# Editing a minibinder against 2-C-methyl-D-erythritol 2,4-cyclodiphosphate synthase

The target is 2-C-methyl-D-erythritol 2,4-cyclodiphosphate synthase from an Actinomycetes bacterium, an enzyme of isoprenoid precursor synthesis. Its site is a face of β-strands bordered by loops and short helical stretches, which a 73-residue binder meets with two helices.

Target: MNISKLRTGVGVDAHKFGESGPCALAGLQWPETPRLLGHSDGDAAVHALCDAVLSACQLGDVGSFFGVDKPDMVGASGVAMISALRDFVTAKGFVINNVSLQIVGNQPKITLRRDEAQKVLSDALGAPVSVAATTSDEMGFTGRGEGIYVIANALVLAP

Starting binder: GLEAQLRSIAKALRFFERQMEKARRRRRRREERGEDGEEVRRDEEDELQAMMFYAAFQNQYDRVLALKEALES

Here is the predicted structure of the unmutated complex.
């Protein structure tokens, strides 16, 4: 393996909760958590993941990719978005090695379904996705339970 | 490679900079209206949270930049 072909990328996202659920997050539906508000499907973890991969590949960002390159994906599920992204970057010759996700917030309780989320996301990406969650110790809007931050790191191998 | 990584971190820095500015603008508007300290304090906490993430990514940026410069010299 040529180490000079390794590339990393970071994706970040933030969303506040709406009034009612279910919440789409990390490829899962969470019936007891209010939905995340935004301009997209609301799955902030999927968006951060896609941004991290696109950034590592130097292929833009999630907004331009789904707004310009795949306009038919508006409103698509998080799994469908990841699969389309995987197909796009692998067709360009990239190998996706892995993604790590950190979800900062008080809900949903990711640890109760972490293995399920990791499997769904990994199957869609074709590479390992790790999911970790933490609180912000009552600090800020995430600590008040008003929303979440998500941070994603991707590692890819360039062609 | 390291140029792409620096650009990726810079996007994260701009994201958290925007989060800080949003909290600052909300705080200023509330203060101009004479609103109570609880809502102002929440905006201050949101700004502090974004500042903490910004600082972490700034440290990462600086380390990657130093590595890039070392490899080019």
């Amino acid at each position: 393996m040529n180490i000079s072909k390794l590339r990393t990328g970071v994706g970040v996202d933030a969303h506040k909760f709406g009034e009612s659920g279910p919440c789409a997050l990390a490829g899962l539906q969470w019936p007891e958590t209010p939905r995340l508000l935004g301009h997209s499907d609301g799955d902030a973890a999927v968006h951060a993941l896609c941004d991290a991969v696109l950034s590592a590949c130097q292929l833009g960002d999630v907004g331009s990719f789904f707004g310009v390159d795949k306009p038919d994906m508006v409103g698509a599920s998080g799994v469908a978005m990841i699969s389309a992204l995987r197909d796009f970057v692998t067709a360009k010759g990239f190998v996706i090695n892995n993604v790590s996700l950190q979800i900062v917030g008080n809900q949903p309780k990711i640890t109760l379904r972490r293995d399920e989320a990791q499997k769904v996301l990994s199957d869609a990406l074709g590479a390992p996705v790790s999911v970790a969650a933490t609180t912000s110790d009552e600090m800020g809007f995430t600590g008040r339970g008003e929303g979440i931050y998500v941070i994603a790191n991707a590692l890819v191998l360039a062609p | 490679g390291l140029e792409a990584q620096l650009r990726s971190i810079a996007k994260a820095l701009r994201f958290f900079e925007r989060q800080m500015e949003k909290a600052r603008r909300r705080r200023r508007r509330r203060e101009e209206r004479g609103e109570d300290g609880e809502e102002v304090r929440r905006d201050e906490e949101d700004e502090l949270q974004a500042m903490m993430f910004y600082a972490a990514f700034q440290n990462q940026y600086d380390r990657v930049l130093a590595l890039k410069e070392a490899l080019e010299s």

All structures and binding effects here are computed, not measured in a laboratory. Each mutant is built from and compared with the reference, the best design so far. Edited residues always belong to the binder.

## A12->K/R42->V

Problem: A12 grazes target V10 and V12, and R42 rests against the like-charged target R144. Does A12->K/R42->V strengthen predicted binding?

Solution: No, it gets far weaker, and no reliable pose emerges. Lysine may fit poorly beside the valines, but either edit could be responsible.

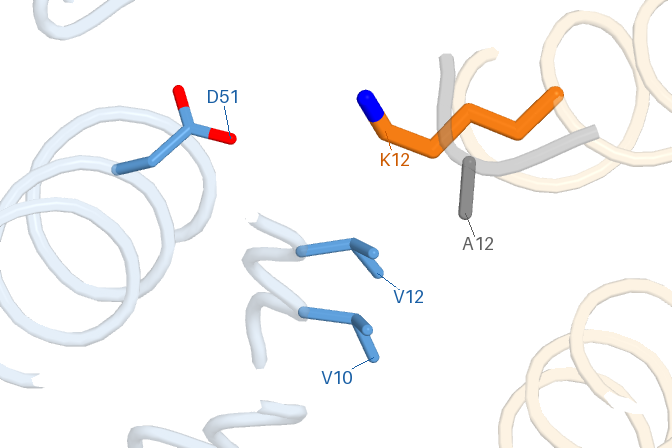
A12->K near target V10, V12 and D51, with the old side chain gray, the new one orange and target residues blue. These views use one predicted model apiece and draw its polar contacts as dashes; the text goes by what most predictions agree on, which may be fewer bonds.

## A4->L/E45->Y

Problem: A4 touches target Q58, and E45 forms a salt bridge with target R144. True or false: A4->L/E45->Y boosts predicted affinity.

Solution: False; it falls steeply, leaving the binder's placement uncertain. Either larger side chain may crowd the interface.

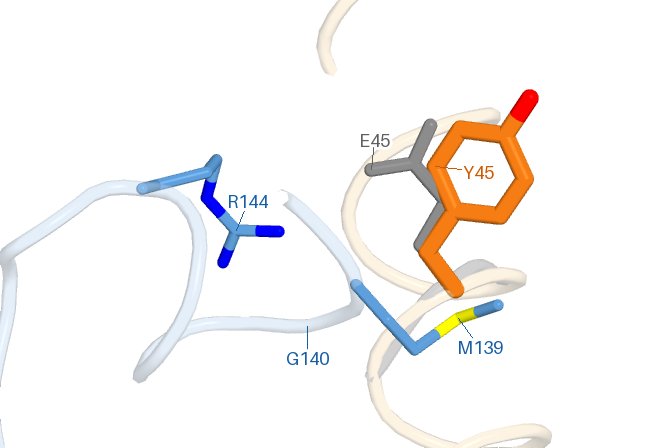
E45->Y near target M139, G140 and R144.

## Q5->L/E45->W

Problem: Q5 hydrogen-bonds to target T8, while E45 pairs with target R144. With Q5->L/E45->W, would modelled binding get stronger?

Solution: No, it would weaken greatly, with no dependable pose. Leucine's side chain cannot hydrogen-bond, and tryptophan may be too bulky.

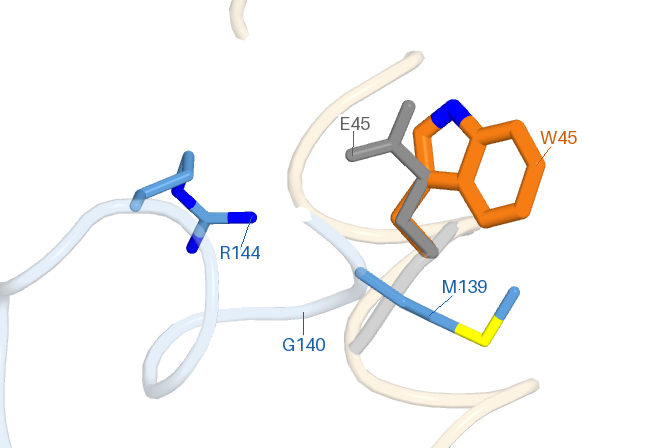
E45->W near target M139, G140 and R144.

## S8->D/D46->L/F57->Q

Problem: S8 hydrogen-bonds to target S55 and the V10 backbone. D46 engages target F141 and R144, and F57 covers target V10, V12 and I151. How is predicted binding affected by S8->D/D46->L/F57->Q?

Solution: Very negatively, and the pose is unresolved. Losing an acid and a nonpolar ring probably hurts, though the edits cannot be separated.

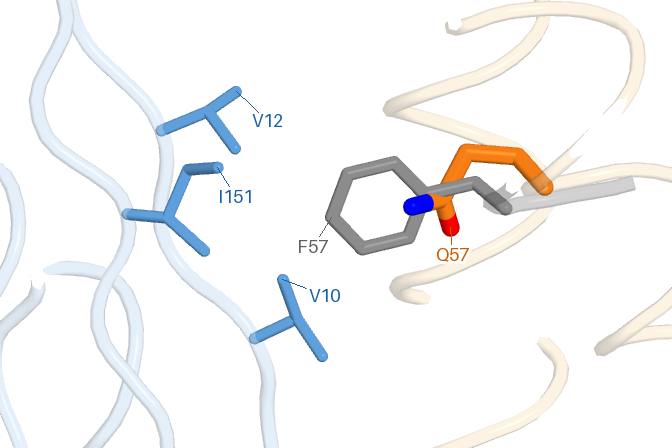
F57->Q, overlaid on the reference pose, near target V10, V12 and I151.

## A4->V/Q5->S/E45->S

Problem: A4 meets target Q58, Q5 bonds to target T8, and E45 pairs with target R144. What happens to predicted binding in the A4->V/Q5->S/E45->S mutant?

Solution: It goes up, and this mutant becomes the reference. V4 touches target R7, A56 and Q58. S5 bonds to T8 and its backbone, and S45 trades the salt bridge for a hydrogen bond to the target G140 backbone. Compact side chains may let the helices sit closer, but the credit is shared.

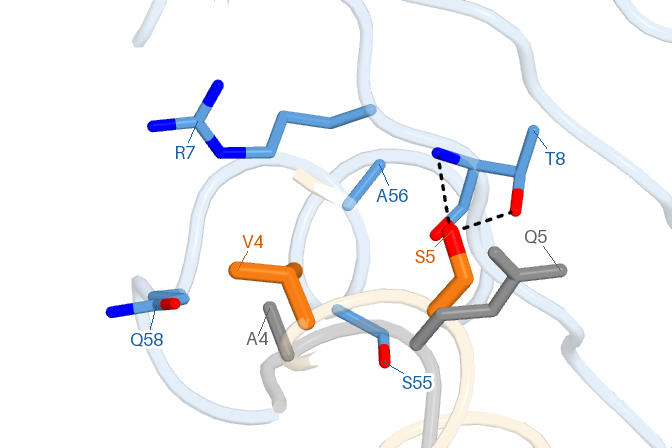
A4->V/Q5->S near target R7, T8, S55, A56 and Q58.

## S8->N/K11->Q/F53->W

Problem: S8 lies against target G9, bonding to V10 and S55. K11 brushes target S55 and G60, and F53 covers target Y149 and I151. Does S8->N/K11->Q/F53->W strengthen predicted binding?

Solution: No, it gets far weaker. N8 bonds to the target T8 and S55 backbones instead of V10, Q11 still brushes S55, and W53 additionally reaches target V104. Binder V4 loses target A56, suggesting that added bulk shifts the helix.

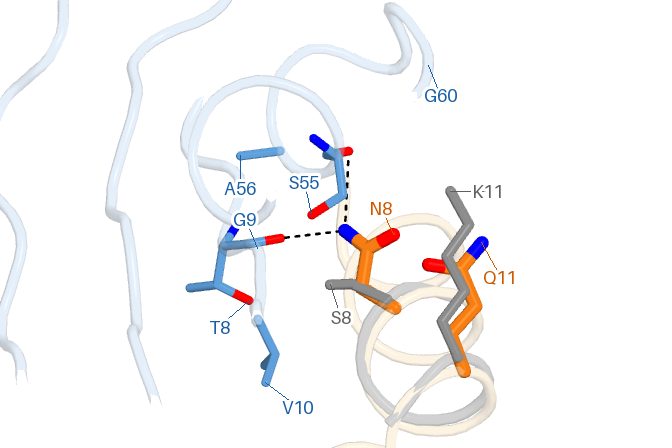
S8->N/K11->Q near target T8, G9, V10, S55, A56 and G60.

## F16->R/A50->P

Problem: F16 rests on target V12 and Y149, and A50 just reaches Y149. True or false: F16->R/A50->P raises computed affinity.

Solution: False; it drops sharply, without a trustworthy pose. Arginine brings charge to a nonpolar patch, and proline probably disrupts the second helix.

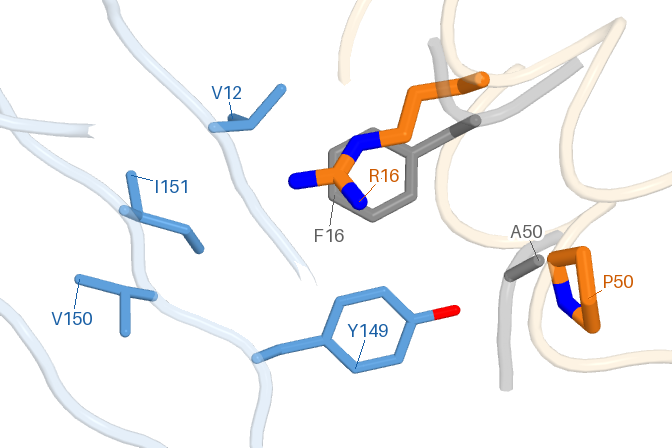
F16->R/A50->P, overlaid on the reference pose, near target V12, Y149, V150 and I151.

## K11->M/D46->F/F57->Y

Problem: K11 skims target S55 and G60, D46 holds target F141 and R144, and F57 covers target V10, V12 and I151. With K11->M/D46->F/F57->Y, would predicted binding get stronger?

Solution: No, it would weaken greatly, and the pose becomes unreliable. Phenylalanine cannot form the salt bridge, and tyrosine may bury its hydroxyl among nonpolar groups.

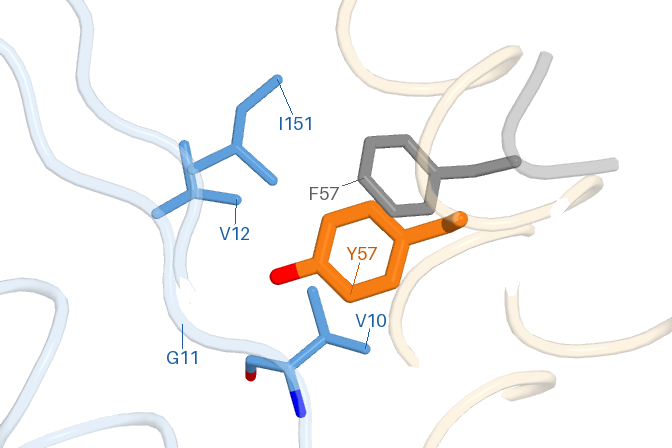
F57->Y near target V10, G11, V12 and I151.

## G1->Q/S8->Q

Problem: G1 lightly touches target S4, L6 and R7, and S8 nestles by target G9, V10 and S55. How is modelled binding affected by G1->Q/S8->Q?

Solution: Very negatively, with no clear placement. Glutamine is probably too long for position 8, although G1->Q may contribute.

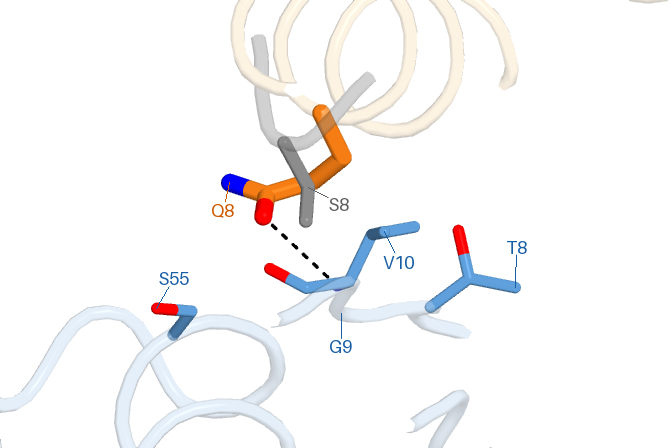
S8->Q near target T8, G9, V10 and S55.

## Q49->W

Problem: Q49 hydrogen-bonds to target S136, T142 and the M139 backbone, and touches M139, G140 and Y149. What happens to predicted binding in the Q49->W mutant?

Solution: It falls steeply, and this edit alone leaves the pose uncertain. A large, rigid ring presumably cannot reproduce the amide's hydrogen bonds.

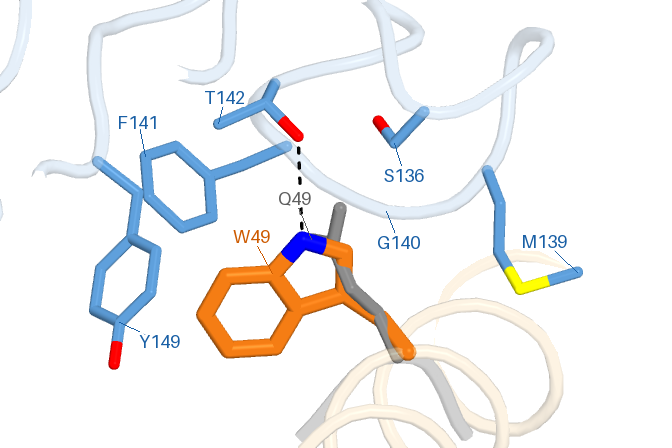
Q49->W near target S136, M139, G140, F141, T142 and Y149.

## A12->E/F16->W

Problem: A12 grazes target V10 and V12, and F16 lies on target V12 and Y149. Does A12->E/F16->W strengthen predicted binding?

Solution: No, it gets weaker. E12 presses against V12, while W16 hydrogen-bonds to Y149 but leaves V12. Binder L2 and S5 gain contact with target T8, and binder I9 with target V10. However, binder V4 loses target R7 and A56, and S5 loses its backbone bond, suggesting a displaced first helix.

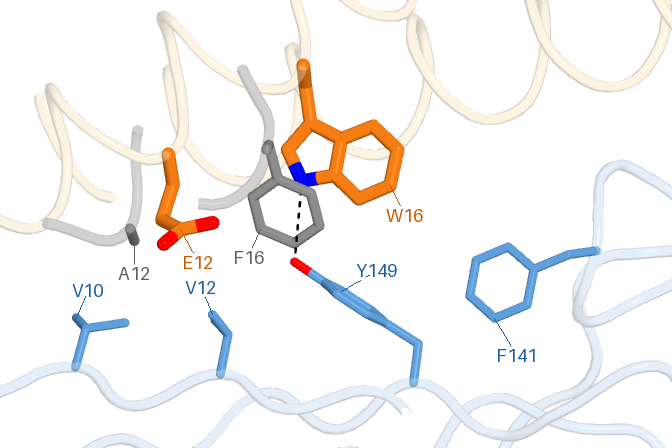
A12->E/F16->W near target V10, V12, F141 and Y149.

## Q19->R/Q49->E

Problem: Q19 brushes target Y149, and Q49 bonds to target S136, M139 and T142. True or false: Q19->R/Q49->E boosts predicted affinity.

Solution: False; it goes down. R19 bonds to Y149. E49 keeps T142 and gains the target F141 backbone but loses the S136 and M139 bonds, and binder D46 no longer nestles against F141. Glutamate lacks glutamine's hydrogen-bond donor, which may explain the loss.

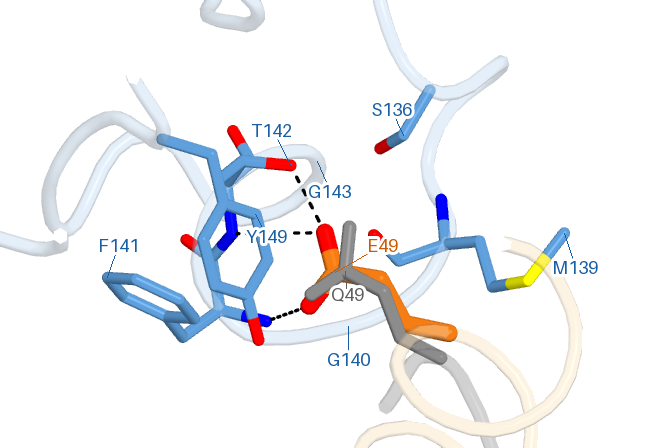
Q49->E near target S136, M139, G140, F141, T142, G143 and Y149.

## S5->H/S8->L

Problem: S5 hydrogen-bonds to target T8, and S8 to target V10 and S55. With S5->H/S8->L, would computed binding get stronger?

Solution: No, it would weaken greatly, with no credible pose. Both edits remove small hydroxyl groups that seem suited to approaching the strand's backbone.

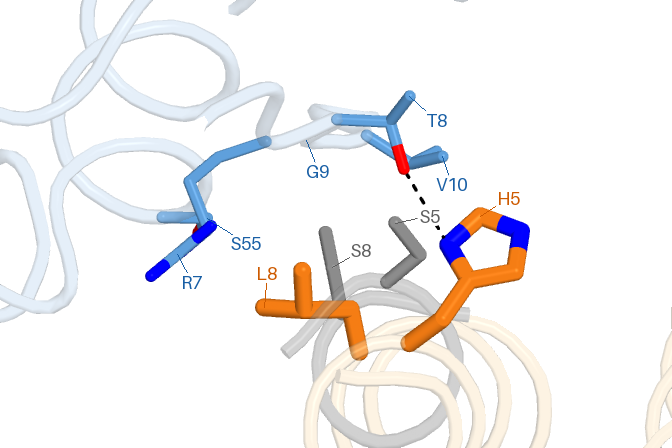
S5->H/S8->L near target R7, T8, G9, V10 and S55.

## D46->T

Problem: D46 touches target F141, bonds to its backbone and forms a salt bridge with target R144. How is predicted binding affected by D46->T?

Solution: Very negatively. T46 retains only a hydrogen bond to R144. This isolated edit suggests that the carboxylate's charge and backbone bond matter, consistent with the leucine and phenylalanine mutants.

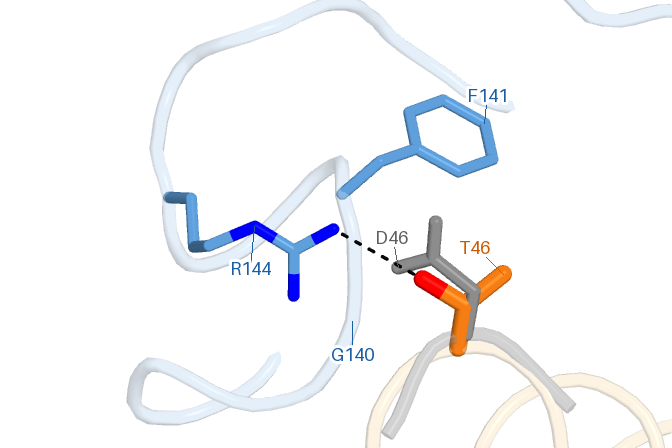
D46->T near target G140, F141 and R144.

## S8->H/K11->W/S45->A

Problem: S8 bonds to target V10 and S55, K11 skims target S55 and G60, and S45 bonds to the target G140 backbone. What happens to modelled binding in the S8->H/K11->W/S45->A mutant?

Solution: It drops sharply, and the placement is doubtful. The rings may crowd the first helix's contact, while alanine removes a bonding hydroxyl.

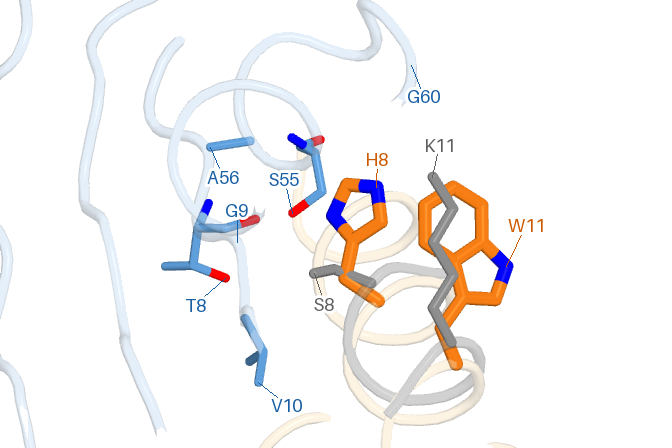
S8->H/K11->W near target T8, G9, V10, S55, A56 and G60.

## R42->D

Problem: R42 bonds through its backbone to target R144, bringing their positive charges close. Does R42->D strengthen predicted binding?

Solution: Yes, and this mutant becomes the reference. D42 keeps the backbone bond and adds a salt bridge with R144. Replacing repulsion with attraction apparently outweighs sitting near the negative target E146.

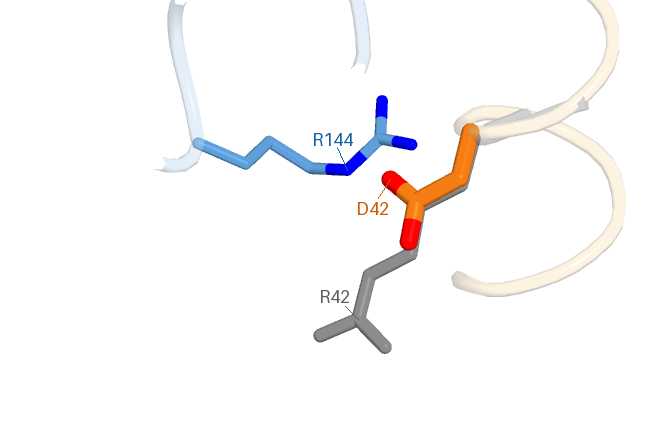
R42->D beside target R144.

## A23->F/L48->A

Problem: A23 has no lasting target contact, and L48 only grazes target M139. True or false: A23->F/L48->A raises predicted affinity.

Solution: True, it goes up, making this the reference. F23 rests against target F141, while A48 makes no lasting contact. Binder D46 gains target G140, though binder R26 nears the like-charged target K16. The aromatic pairing is the likely benefit, but neither edit is tested alone.

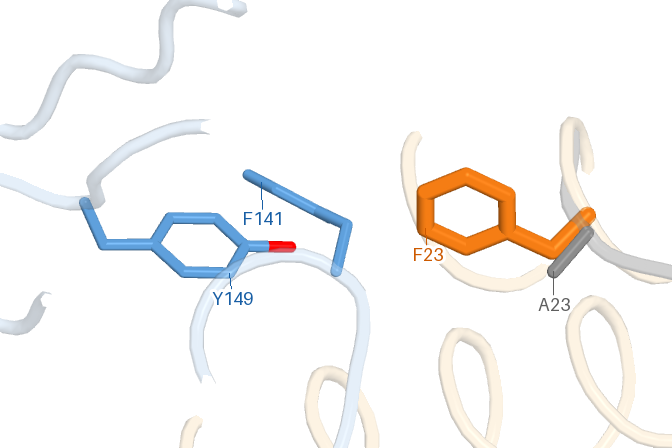
A23->F near target F141 and Y149.

## A55->D

Problem: A55 makes no persistent contact with the target. With A55->D, would predicted binding get stronger?

Solution: No, it would stay about the same, so the reference stands. D55 also finds no partner, probably leaving its charge in solvent.

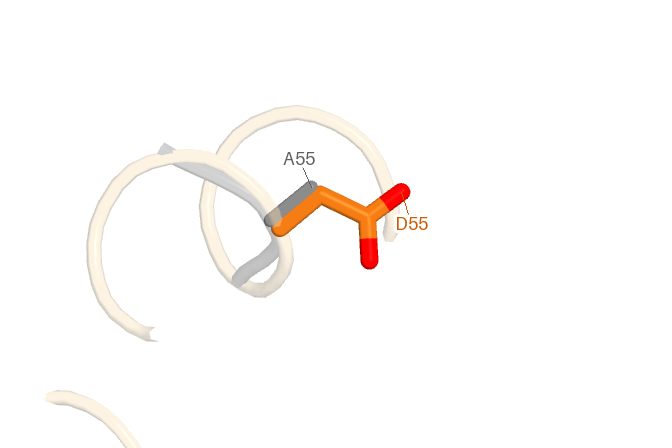
A55->D, with no target residue close enough to draw.

## E21->D

Problem: E21 has no steady partner on the target. How is computed binding affected by E21->D?

Solution: It isn't, really, and the edit is not kept. D21 preserves the charge and likewise stays clear of the target.

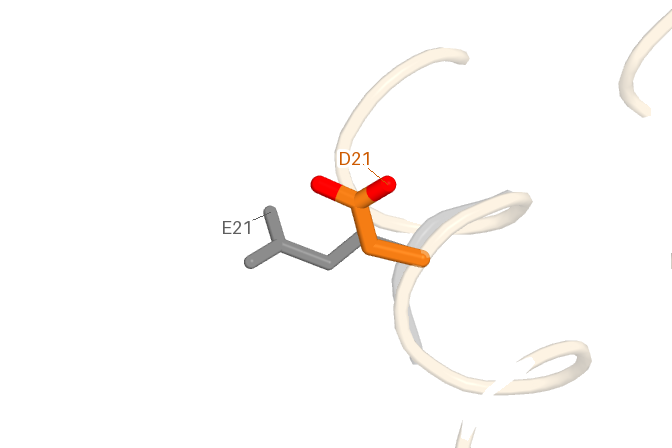
E21->D, with no target residue near enough to show.

## What this target wants from a binder

The best design carries A4->V/Q5->S/A23->F/R42->D/E45->S/L48->A. Its interface is confidently modelled, and its predicted binding is far better than the start's.

Final binder: GLEVSLRSIAKALRFFERQMEKFRRRRRRREERGEDGEEVRDDESDEAQAMMFYAAFQNQYDRVLALKEALES

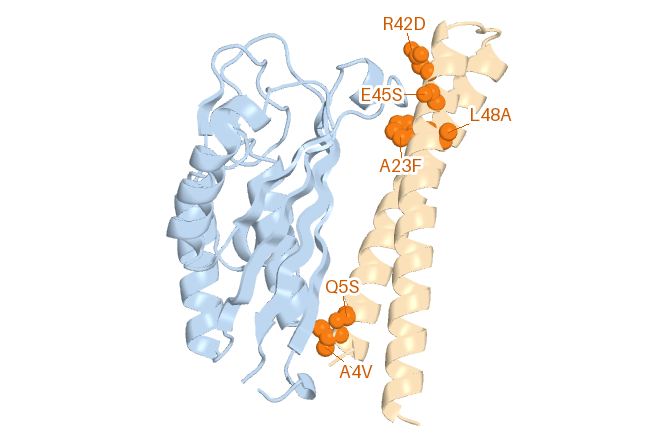
The final complex, with the target pale blue, the binder pale orange and changed side chains as orange spheres.

Along target R7 to V10 and S55 to Q58, the predictions favor compact residues: binder V4, S5 and S8. Every mutant that enlarges S8 fares far worse, although each carries other edits.

Over target V10, V12, Y149 and I151, they favor keeping the nonpolar rings of binder F16, F53 and F57, alongside the untested F15. Binder F23 extends this aromatic surface to target F141.

Around target S136 to R144, they favor precise polar partners: glutamine at binder position 49, serine at 45, and aspartates at 42 and 46 to pair with R144.

The predictions argue against bulk at binder positions 8, 45 and 49, positive charge facing target R144, and losing the acid at 46. The edits at 21 and 55, away from the interface, make little predicted difference.